Side-chain choices for a nanobody against a PPOX class probable F420-dependent enzyme

The site on this PPOX class probable F420-dependent enzyme poses a mixed chemical problem. Glycine-rich loops offer little but backbone, while basic and nonpolar side chains lie close by, and a single nanobody surface has to suit them all. None of these binders has been made or tested, so every structure and binding effect is computed.

Target sequence: MTRQQAIDFLLTGTRTGKLATASPSGAPHVAPVWFTVDGDDIVFTTGGGSLKGRHLTANPRAMLTVDSEEFPFAFVSVRGEVVVEESPDDLLAWNIRLAERYVPAGQAEDYGRRNSGPGILLCRLRIDRLVGSADIAI

Starting nanobody, numbered sequentially along its chain: EVQLVESGGGLVQPGRSLTLSCAASGSISDFISLGWYRQAPGKQRELVAAIYDDEPYYADSVKGRFTISRDNAKNSIYLQMNSLRPEDTALYYCARWPEDPPFGIYWGQGTQVTVSS

The predicted pose of the binder on its target:
């Protein structure tokens, strides 16, 4: 894949990002996130007291992967460091934009508000490496 | 829908102890984080302690003085607060953080802790 093909794959449909984080000692955690792409950043939100939020606050290194479930399969993996911002002024706007991707039409504002408030982190995974492969099984 | 109810706040003298409790209306699982935020007058709400599975986290300001625990059979978490200081005075909120979407935080109503002579 080219970089643009990989970005297009990341933005296709409603696939969640499988976000990998680790404690400072390297204990791993993986969880799904709603995400979008803004320039060279993967943008997502999470609660600051969640395990992924606590990991990212102490250790900004992360990976995110998305794959297809249909033959002949494809995936994109992104690596980088996450910049974290607690409850910024634009948090609600970002959470509505994220929800627009994943929830039924007309529900994005309700989910955006549900996902916003004190203690929510706006996270930007700064892409330092991107790998994409299509037609894996051929 | 999960409700969180805090109890155990009060007025205490410096150096004394309190135990906060938080009861959840629904089942709590090992795969969510539960914990405590606090908000002092004129300050931002801050994370105090959290627990995921059996793994606790503490803010630097409370390490060695506060202990978080959970009892899944009682759908409850606890915050043991020892060696209390006037700067621990705050409204303490129980919180629940999902690890999967949607990521909204569930908050309790808060319980007041006041540390004063």
């Amino acid at each position: 894949m080219t970089r643009q093909q990989a970005i297009d794959f990341l933005l296709t449909g409603t696939r969640t990002g499988k976000l990998a984080t680790a404690s400072p000692s390297g204990a791993p955690h993986v969880a799904p996130v709603w995400f979008t792409v803004d320039g060279d950043d993967i943008v997502f939100t999470t609660g600051g007291g969640s395990l992924k939020g606590r990991h990212l606050t102490a250790n900004p290194r992360a990976m995110l992967t998305v794959d297809s479930e249909e033959f002949p399969f494809a995936f994109v993996s992104v690596r980088g460091e996450v910049v974290v911002e607690e409850s910024p002024d634009d948090l609600l706007a970002w959470n509505i934009r994220l929800a627009e991707r994943y929830v039924p039409a007309g529900q994005a504002e309700d989910y955006g508000r549900r996902n916003s408030g004190p203690g929510i982190l706006l996270c930007r995974l700064r892409i330092d490496r991107l790998v994409g492969s299509a037609d894996i099984a051929i | 829908e999960v409700q969180l109810v805090e109890s155990g706040g009060g007025l205490v003298q410096p150096g004394r102890s309190l135990t906060l409790s938080c009861a959840a209306s629904g089942s709590i699982s090992d795969f969510i984080s539960l914990g405590w935020y606090r908000q002092a007058p004129g300050k931002q709400r801050e994370l105090v302690a959290a627990i995921y599975d059996d793994e606790p986290y503490y803010a630097d300001s409370v390490k060695g003085r506060f202990t978080i625990s959970r009892d899944n059979a009682k759908n409850s978490i606890y915050l043991q607060m020892n060696s209390l200081r006037p700067e621990d005075t705050a409204l303490y909120y129980c919180a629940r953080w999902p690890e999967d979407p949607p990521f909204g935080i569930y908050w309790g109503q808060g319980t007041q802790v006041t540390v004063s002579s």

Design 1. Is E55R predicted to weaken or strengthen association with the target? Prediction: It does neither, and the starting nanobody remains the current lead. In CDR2, Glu55 only grazes target Arg54, whereas Arg55 rests against target Leu51. Binder Trp107 also loses contact with target Pro118. Tolerance of a charge reversal suggests that position 55 contributes little.

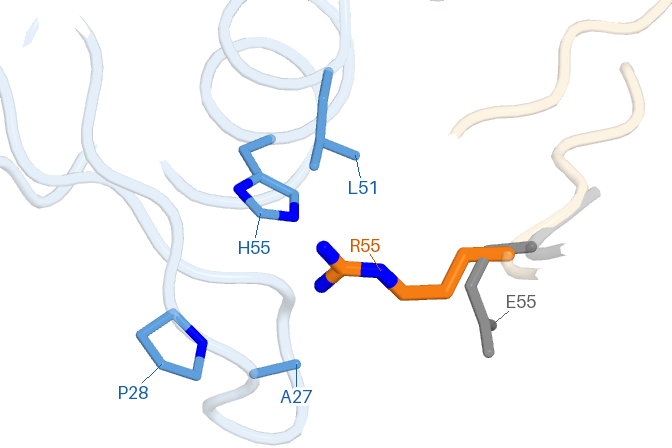
E55R is shown with the old side chain in gray, the new one in orange, and target Ala27, Pro28, Leu51 and His55 in blue. In every panel, a dashed line is a polar contact in that particular model; the description keeps to bonds found in a majority of the models.

Design 2. Would the S33W variant be expected to bind less well than the current lead? Prediction: Yes, far less well. Ser33 in CDR1 touches target Ser50 and hydrogen-bonds to target Arg54 and the Leu51 backbone. The tryptophan variant cannot be placed reliably on the target, so its contacts are unknown. A bulky indole may simply not fit here, and serine stays.

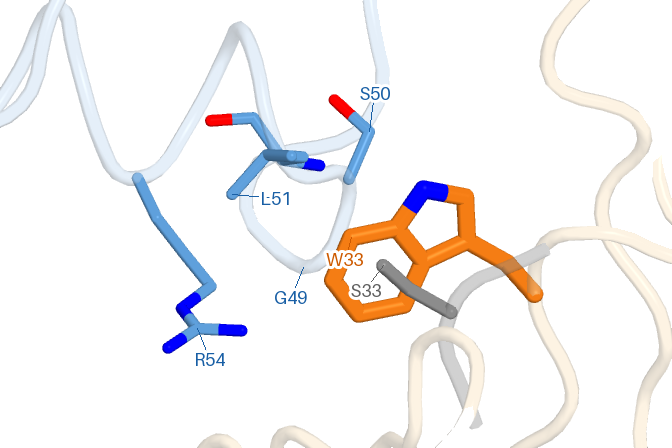
S33W is shown with target Gly49, Ser50, Leu51 and Arg54.

Design 3. Is the I105L variant expected to keep, gain or lose binding? Prediction: Likely to keep it, leaving the current lead unchanged. Ile105 in CDR3 lies against target Gly47, Gly119 and Ile120. Leucine holds on to Ile120 and trades the glycine contacts for a backbone-to-backbone hydrogen bond with target Arg114. Neighboring contacts shift too, but either aliphatic shape seems acceptable.

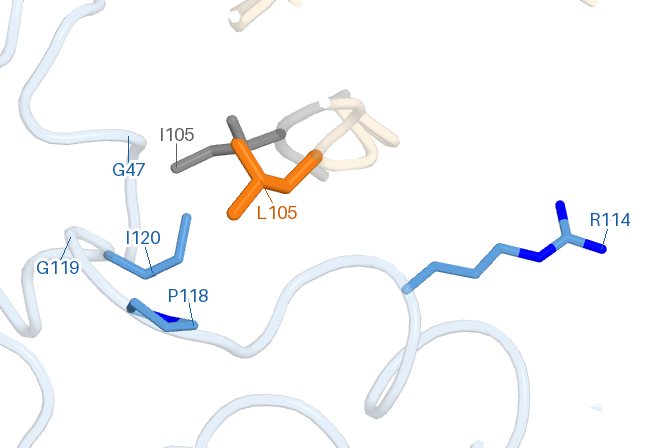
I105L is shown with target Gly47, Arg114, Gly119 and Ile120.

Design 4. Does W97F weaken or strengthen the modelled association? Prediction: It strengthens it, and the mutation joins the current lead. Trp97 in CDR3 covers target Gly47, Gly49 and Ser50, and phenylalanine retains the latter two. Binder Pro102 now reaches target Trp34, binder Phe103 meets target Lys52, and framework Arg45 replaces Trp107 against target Pro118. The smaller ring may let the surrounding residues settle more comfortably.

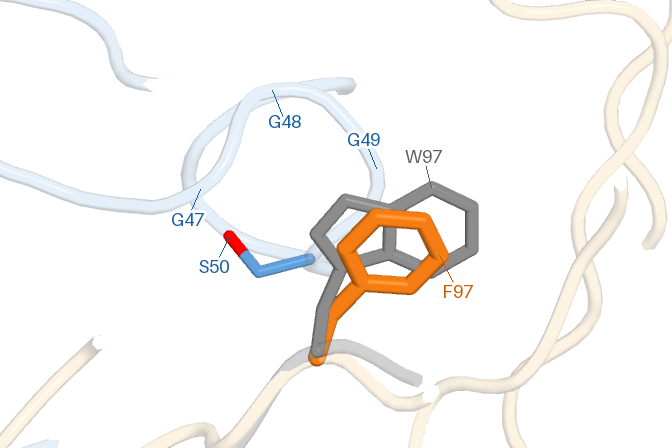
W97F is shown beside the target stretch from Gly47 to Ser50.

Design 5. Would S33Y with P101A be predicted to bind less well than the current lead? Prediction: Yes, much less well, and neither is kept. Beforehand, binder Ser33 contacts target Ser50 and Leu51, while Pro101 in CDR3 nestles against target Pro32, Val33 and Trp34. The variant yields no dependable bound structure. Tyrosine may crowd its site, and alanine may sacrifice nonpolar contact and loop rigidity, but these effects cannot be separated.

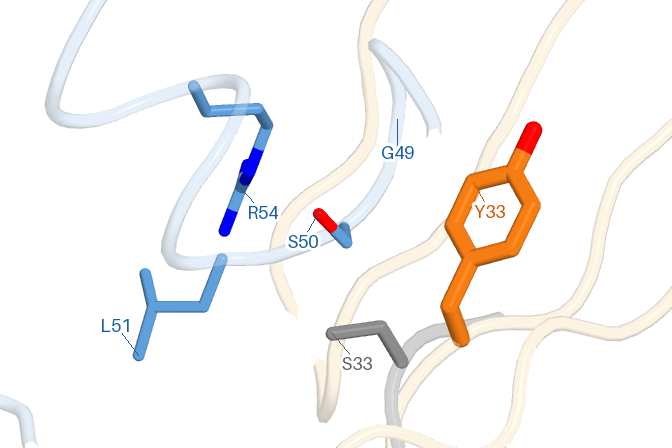
S33Y is shown with target Gly49, Ser50, Leu51 and Arg54.

Design 6. Should we expect A50D with E55Y to keep, gain or lose binding? Prediction: Likely to lose a great deal, so both are dropped. In CDR2, Ala50 sits against target Arg54, while Glu55 skims target Ser23, Leu51, Arg54 and His55. How the variant docks is uncertain. Aspartate near arginine sounds attractive, yet burying a charge can be costly, and the tyrosine could also be responsible.

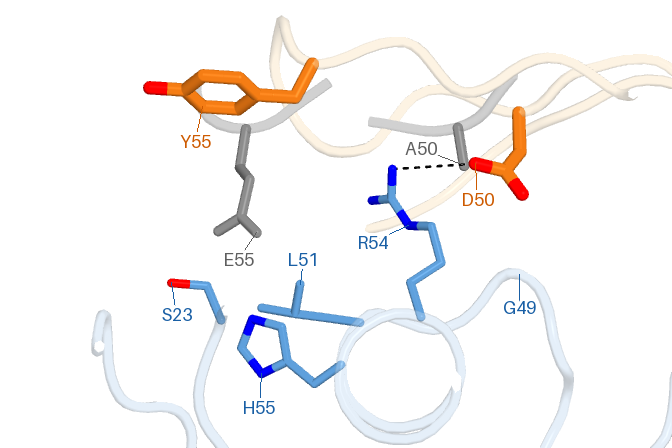
A50D and E55Y are shown with target Ser23, Leu51, Arg54 and His55.

Design 7. Do E55V and E99H together weaken or strengthen the predicted association? Prediction: They weaken it, and the current lead stands. Glu99 in CDR3 forms a salt bridge with target Lys52 and hydrogen-bonds to target His29 and the Leu51 backbone. Histidine merely brushes target Ala31, Pro32 and Lys52. Binder position 55, already peripheral, makes no lasting contact as valine. Losing the Glu99 network is the likelier cause, though it is not isolated.

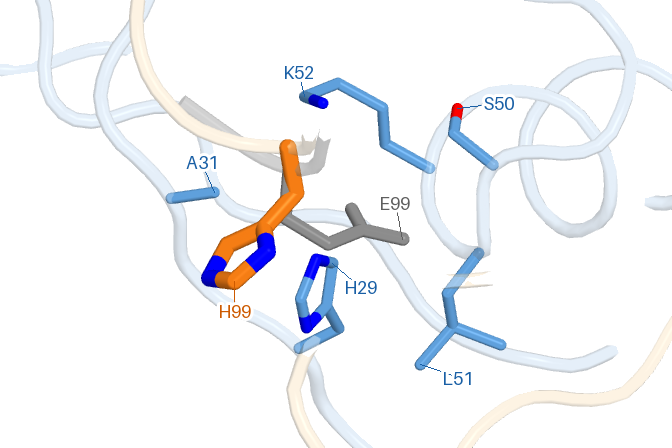
E99H is shown with target His29, Ala31, Leu51 and Lys52.

Design 8. Would the I105Q variant be expected to bind less well than the current lead? Prediction: Yes, less well, so isoleucine stays. Glutamine still touches target Ile120 and adds a hydrogen bond to the target Pro118 backbone, but leaves Gly47 and Gly119. Leucine gives up those same glycine contacts without penalty, so the cost more plausibly comes from putting a polar amide beside nonpolar Ile120.

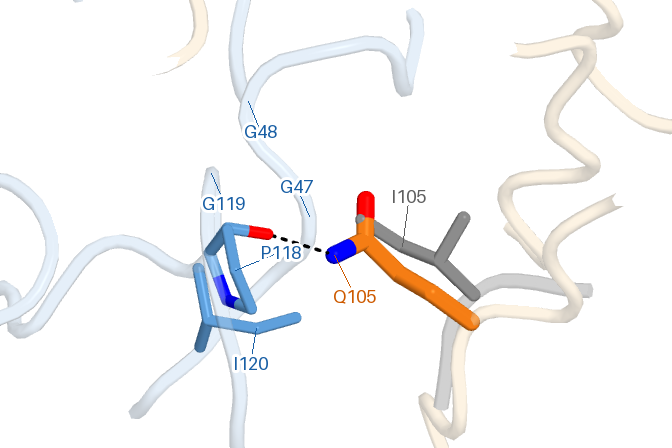
I105Q is shown with target Gly47, Pro118, Gly119 and Ile120.

Design 9. Is D100G with F103D expected to keep, gain or lose binding? Prediction: Likely to gain binding, and both CDR3 mutations enter the current lead. Phe103 lies against target Val33, Thr45, Thr46 and Lys52, whereas Asp103 hydrogen-bonds to Thr46 and forms a salt bridge with Lys52. Gly100 retains only a trace of Asp100's contact with target Pro32. Elsewhere, binder Tyr37 gains a hydrogen bond to the target Gly49 backbone, while binder Ser33 releases target Ser50 and Leu51. A better polar match at 103, a more flexible loop, or both could explain the gain.

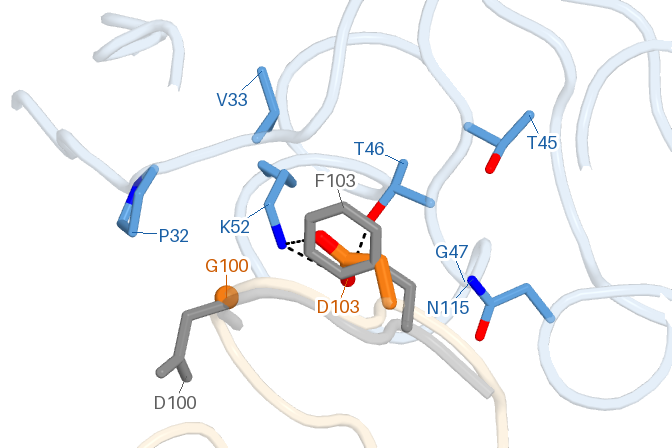
F103D and D100G are shown with target Pro32, Val33, Thr45, Thr46 and Lys52.

Design 10. Does Y57P weaken or strengthen the computed association? Prediction: It weakens it, and tyrosine is retained. Both residues at this CDR2 position touch target Arg54, so the contacts offer no clear explanation. Proline may distort the binder backbone, and it lacks the aromatic face that can lie along an arginine.

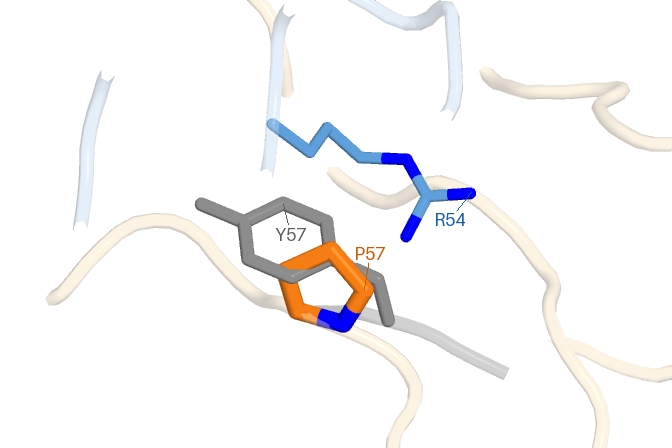
Y57P is shown with target Arg54.

Design 11. Would D103W with G104S be predicted to bind less well than the current lead? Prediction: Yes, by a wide margin, and neither carries forward. Trp103 reaches target Trp34, Thr45, Thr46 and Asn115, but forfeits aspartate's hydrogen bond to Thr46 and salt bridge to Lys52. Next door in CDR3, Ser104 loses glycine's backbone hydrogen bond to target Asn115 and makes only glancing contact. The indole may displace the loop, although serine could share the blame.

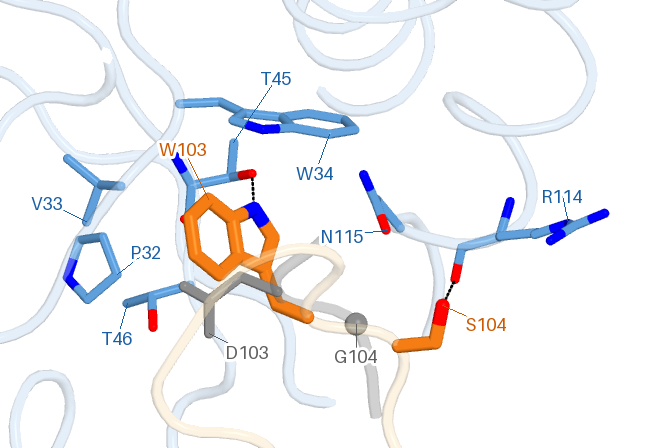
D103W and G104S are shown with target Trp34, Thr45, Thr46, Arg114 and Asn115.

Design 12. Should we expect D103S to keep, gain or lose binding? Prediction: Likely to keep it, and the current lead retains Asp103. Serine replaces aspartate's bonds to target Thr46 and Lys52 with a hydrogen bond to the target Thr45 backbone. Binder Ser33 also recovers its contacts with target Ser50 and Leu51. The salt bridge thus appears dispensable when a small polar residue finds another partner.

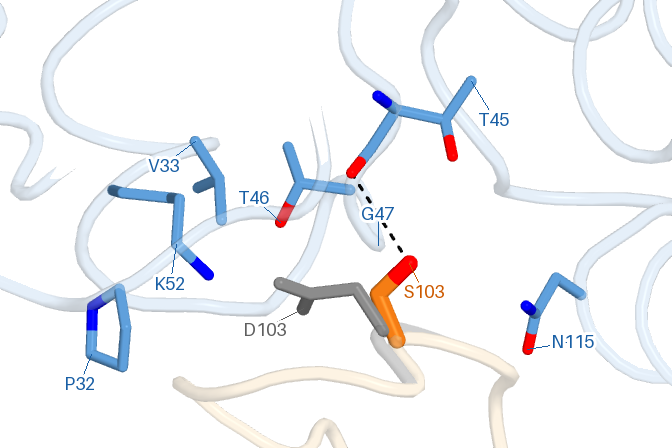
D103S is shown with target Thr45, Thr46, Gly47 and Lys52.

Design 13. Is F97W predicted to weaken or strengthen the association? Prediction: It weakens it, so phenylalanine stays. Both rings rest on target Gly49 and Ser50, and tryptophan even adds a hydrogen bond to the Gly49 backbone. Contacts alone do not account for the loss, but together with design 4 it suggests that the smaller ring fits this loop better.

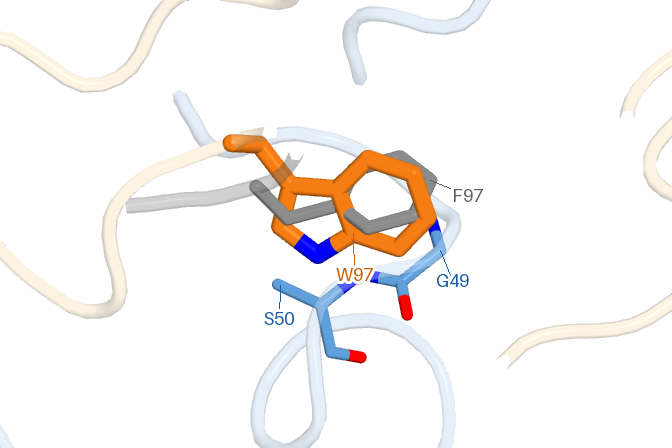
F97W is shown with target Gly49 and Ser50.

Design 14. Would the Y52H variant be expected to bind less well than the current lead? Prediction: No, about as well, and tyrosine remains. Tyr52 in CDR2 meets target His29 and Leu51, while histidine meets Ser50 and Leu51. Binder Ala50 also parts from target Arg54. Either ring seems able to cover Leu51 adequately.

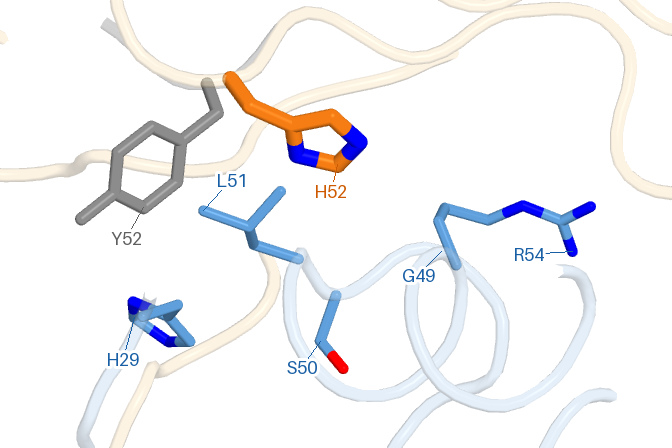
Y52H is shown with target His29, Ser50, Leu51 and Arg54.

Design 15. Is the F97K variant expected to keep, gain or lose binding? Prediction: Likely to lose it by a large margin, so lysine is set aside. It preserves phenylalanine's contact with target Ser50 but not Gly49. Binder Asp103 also loses its hydrogen bond to target Thr46, and binder Tyr52 leaves target His29. A flexible cation is probably a poor substitute for a flat ring against backbone, particularly at a site already bearing positive charges.

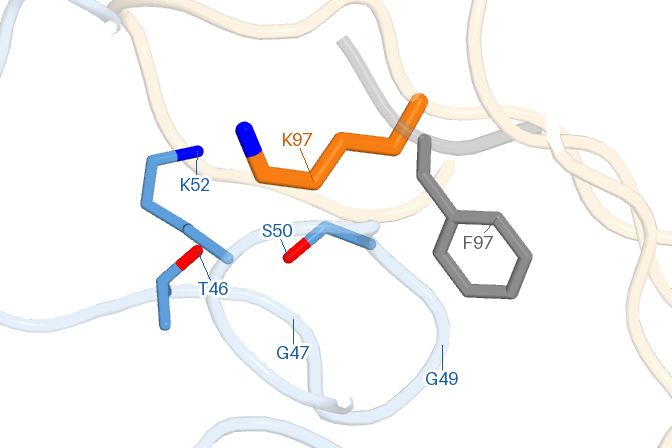
F97K is shown with target Thr46, Gly49, Ser50 and Lys52.

Design 16. Does G104L weaken or strengthen the modelled association? Prediction: It strengthens it, and this variant becomes the current lead. Glycine's backbone hydrogen bond to target Asn115 gives way to leucine's contact with target Arg114. Binder Trp107 returns to target Pro118, although binder Glu99 and Pro102 lose their links to target His29 and Tyr111, respectively. Nonpolar contact along the arginine's carbon chain may outweigh those losses.

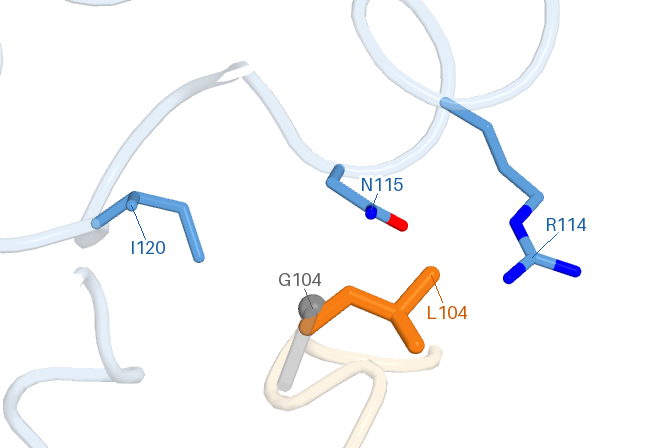
G104L is shown with target Arg114, Asn115 and Ile120.

The best design overall carries W97F, D100G, F103D and G104L. It is predicted to bind far better than the starting nanobody, and its interface is modelled with confidence.

Final sequence: EVQLVESGGGLVQPGRSLTLSCAASGSISDFISLGWYRQAPGKQRELVAAIYDDEPYYADSVKGRFTISRDNAKNSIYLQMNSLRPEDTALYYCARFPEGPPDLIYWGQGTQVTVSS

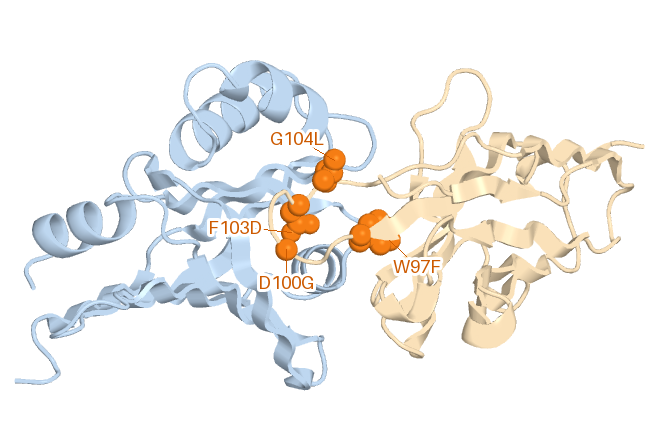
The whole final complex is shown with the target in pale blue, the binder in pale orange, and side chains that differ from the start as orange spheres.

For this target, the predictions favor an interface carried mainly by CDR3. Its nonpolar part has phenylalanine at 97 over target Gly49 and Ser50, leucine at 104 against target Arg114, and isoleucine or leucine at 105 beside target Ile120. Binder Pro101 and Pro102 meet target Trp34, though neither is varied alone. Its polar part has glutamate at 99 paired with target Lys52, and a small residue, aspartate or serine, at 103 near target Thr45 and Thr46. Support for these polar choices, and for glycine at 100, rests largely on paired mutations.

Outside CDR3, the favored binder keeps Ala50 and Tyr57 against target Arg54, with tyrosine or histidine at 52 over target Leu51. The predictions argue against a large aromatic residue at binder position 33, proline at 57, tryptophan or lysine at 97, and glutamine at 105. Aspartate at 50, histidine at 99 and tryptophan at 103 are also suspect, although each appears only alongside another mutation. An added hydrogen bond is not enough reason to choose a side chain whose size or polarity fits the site poorly.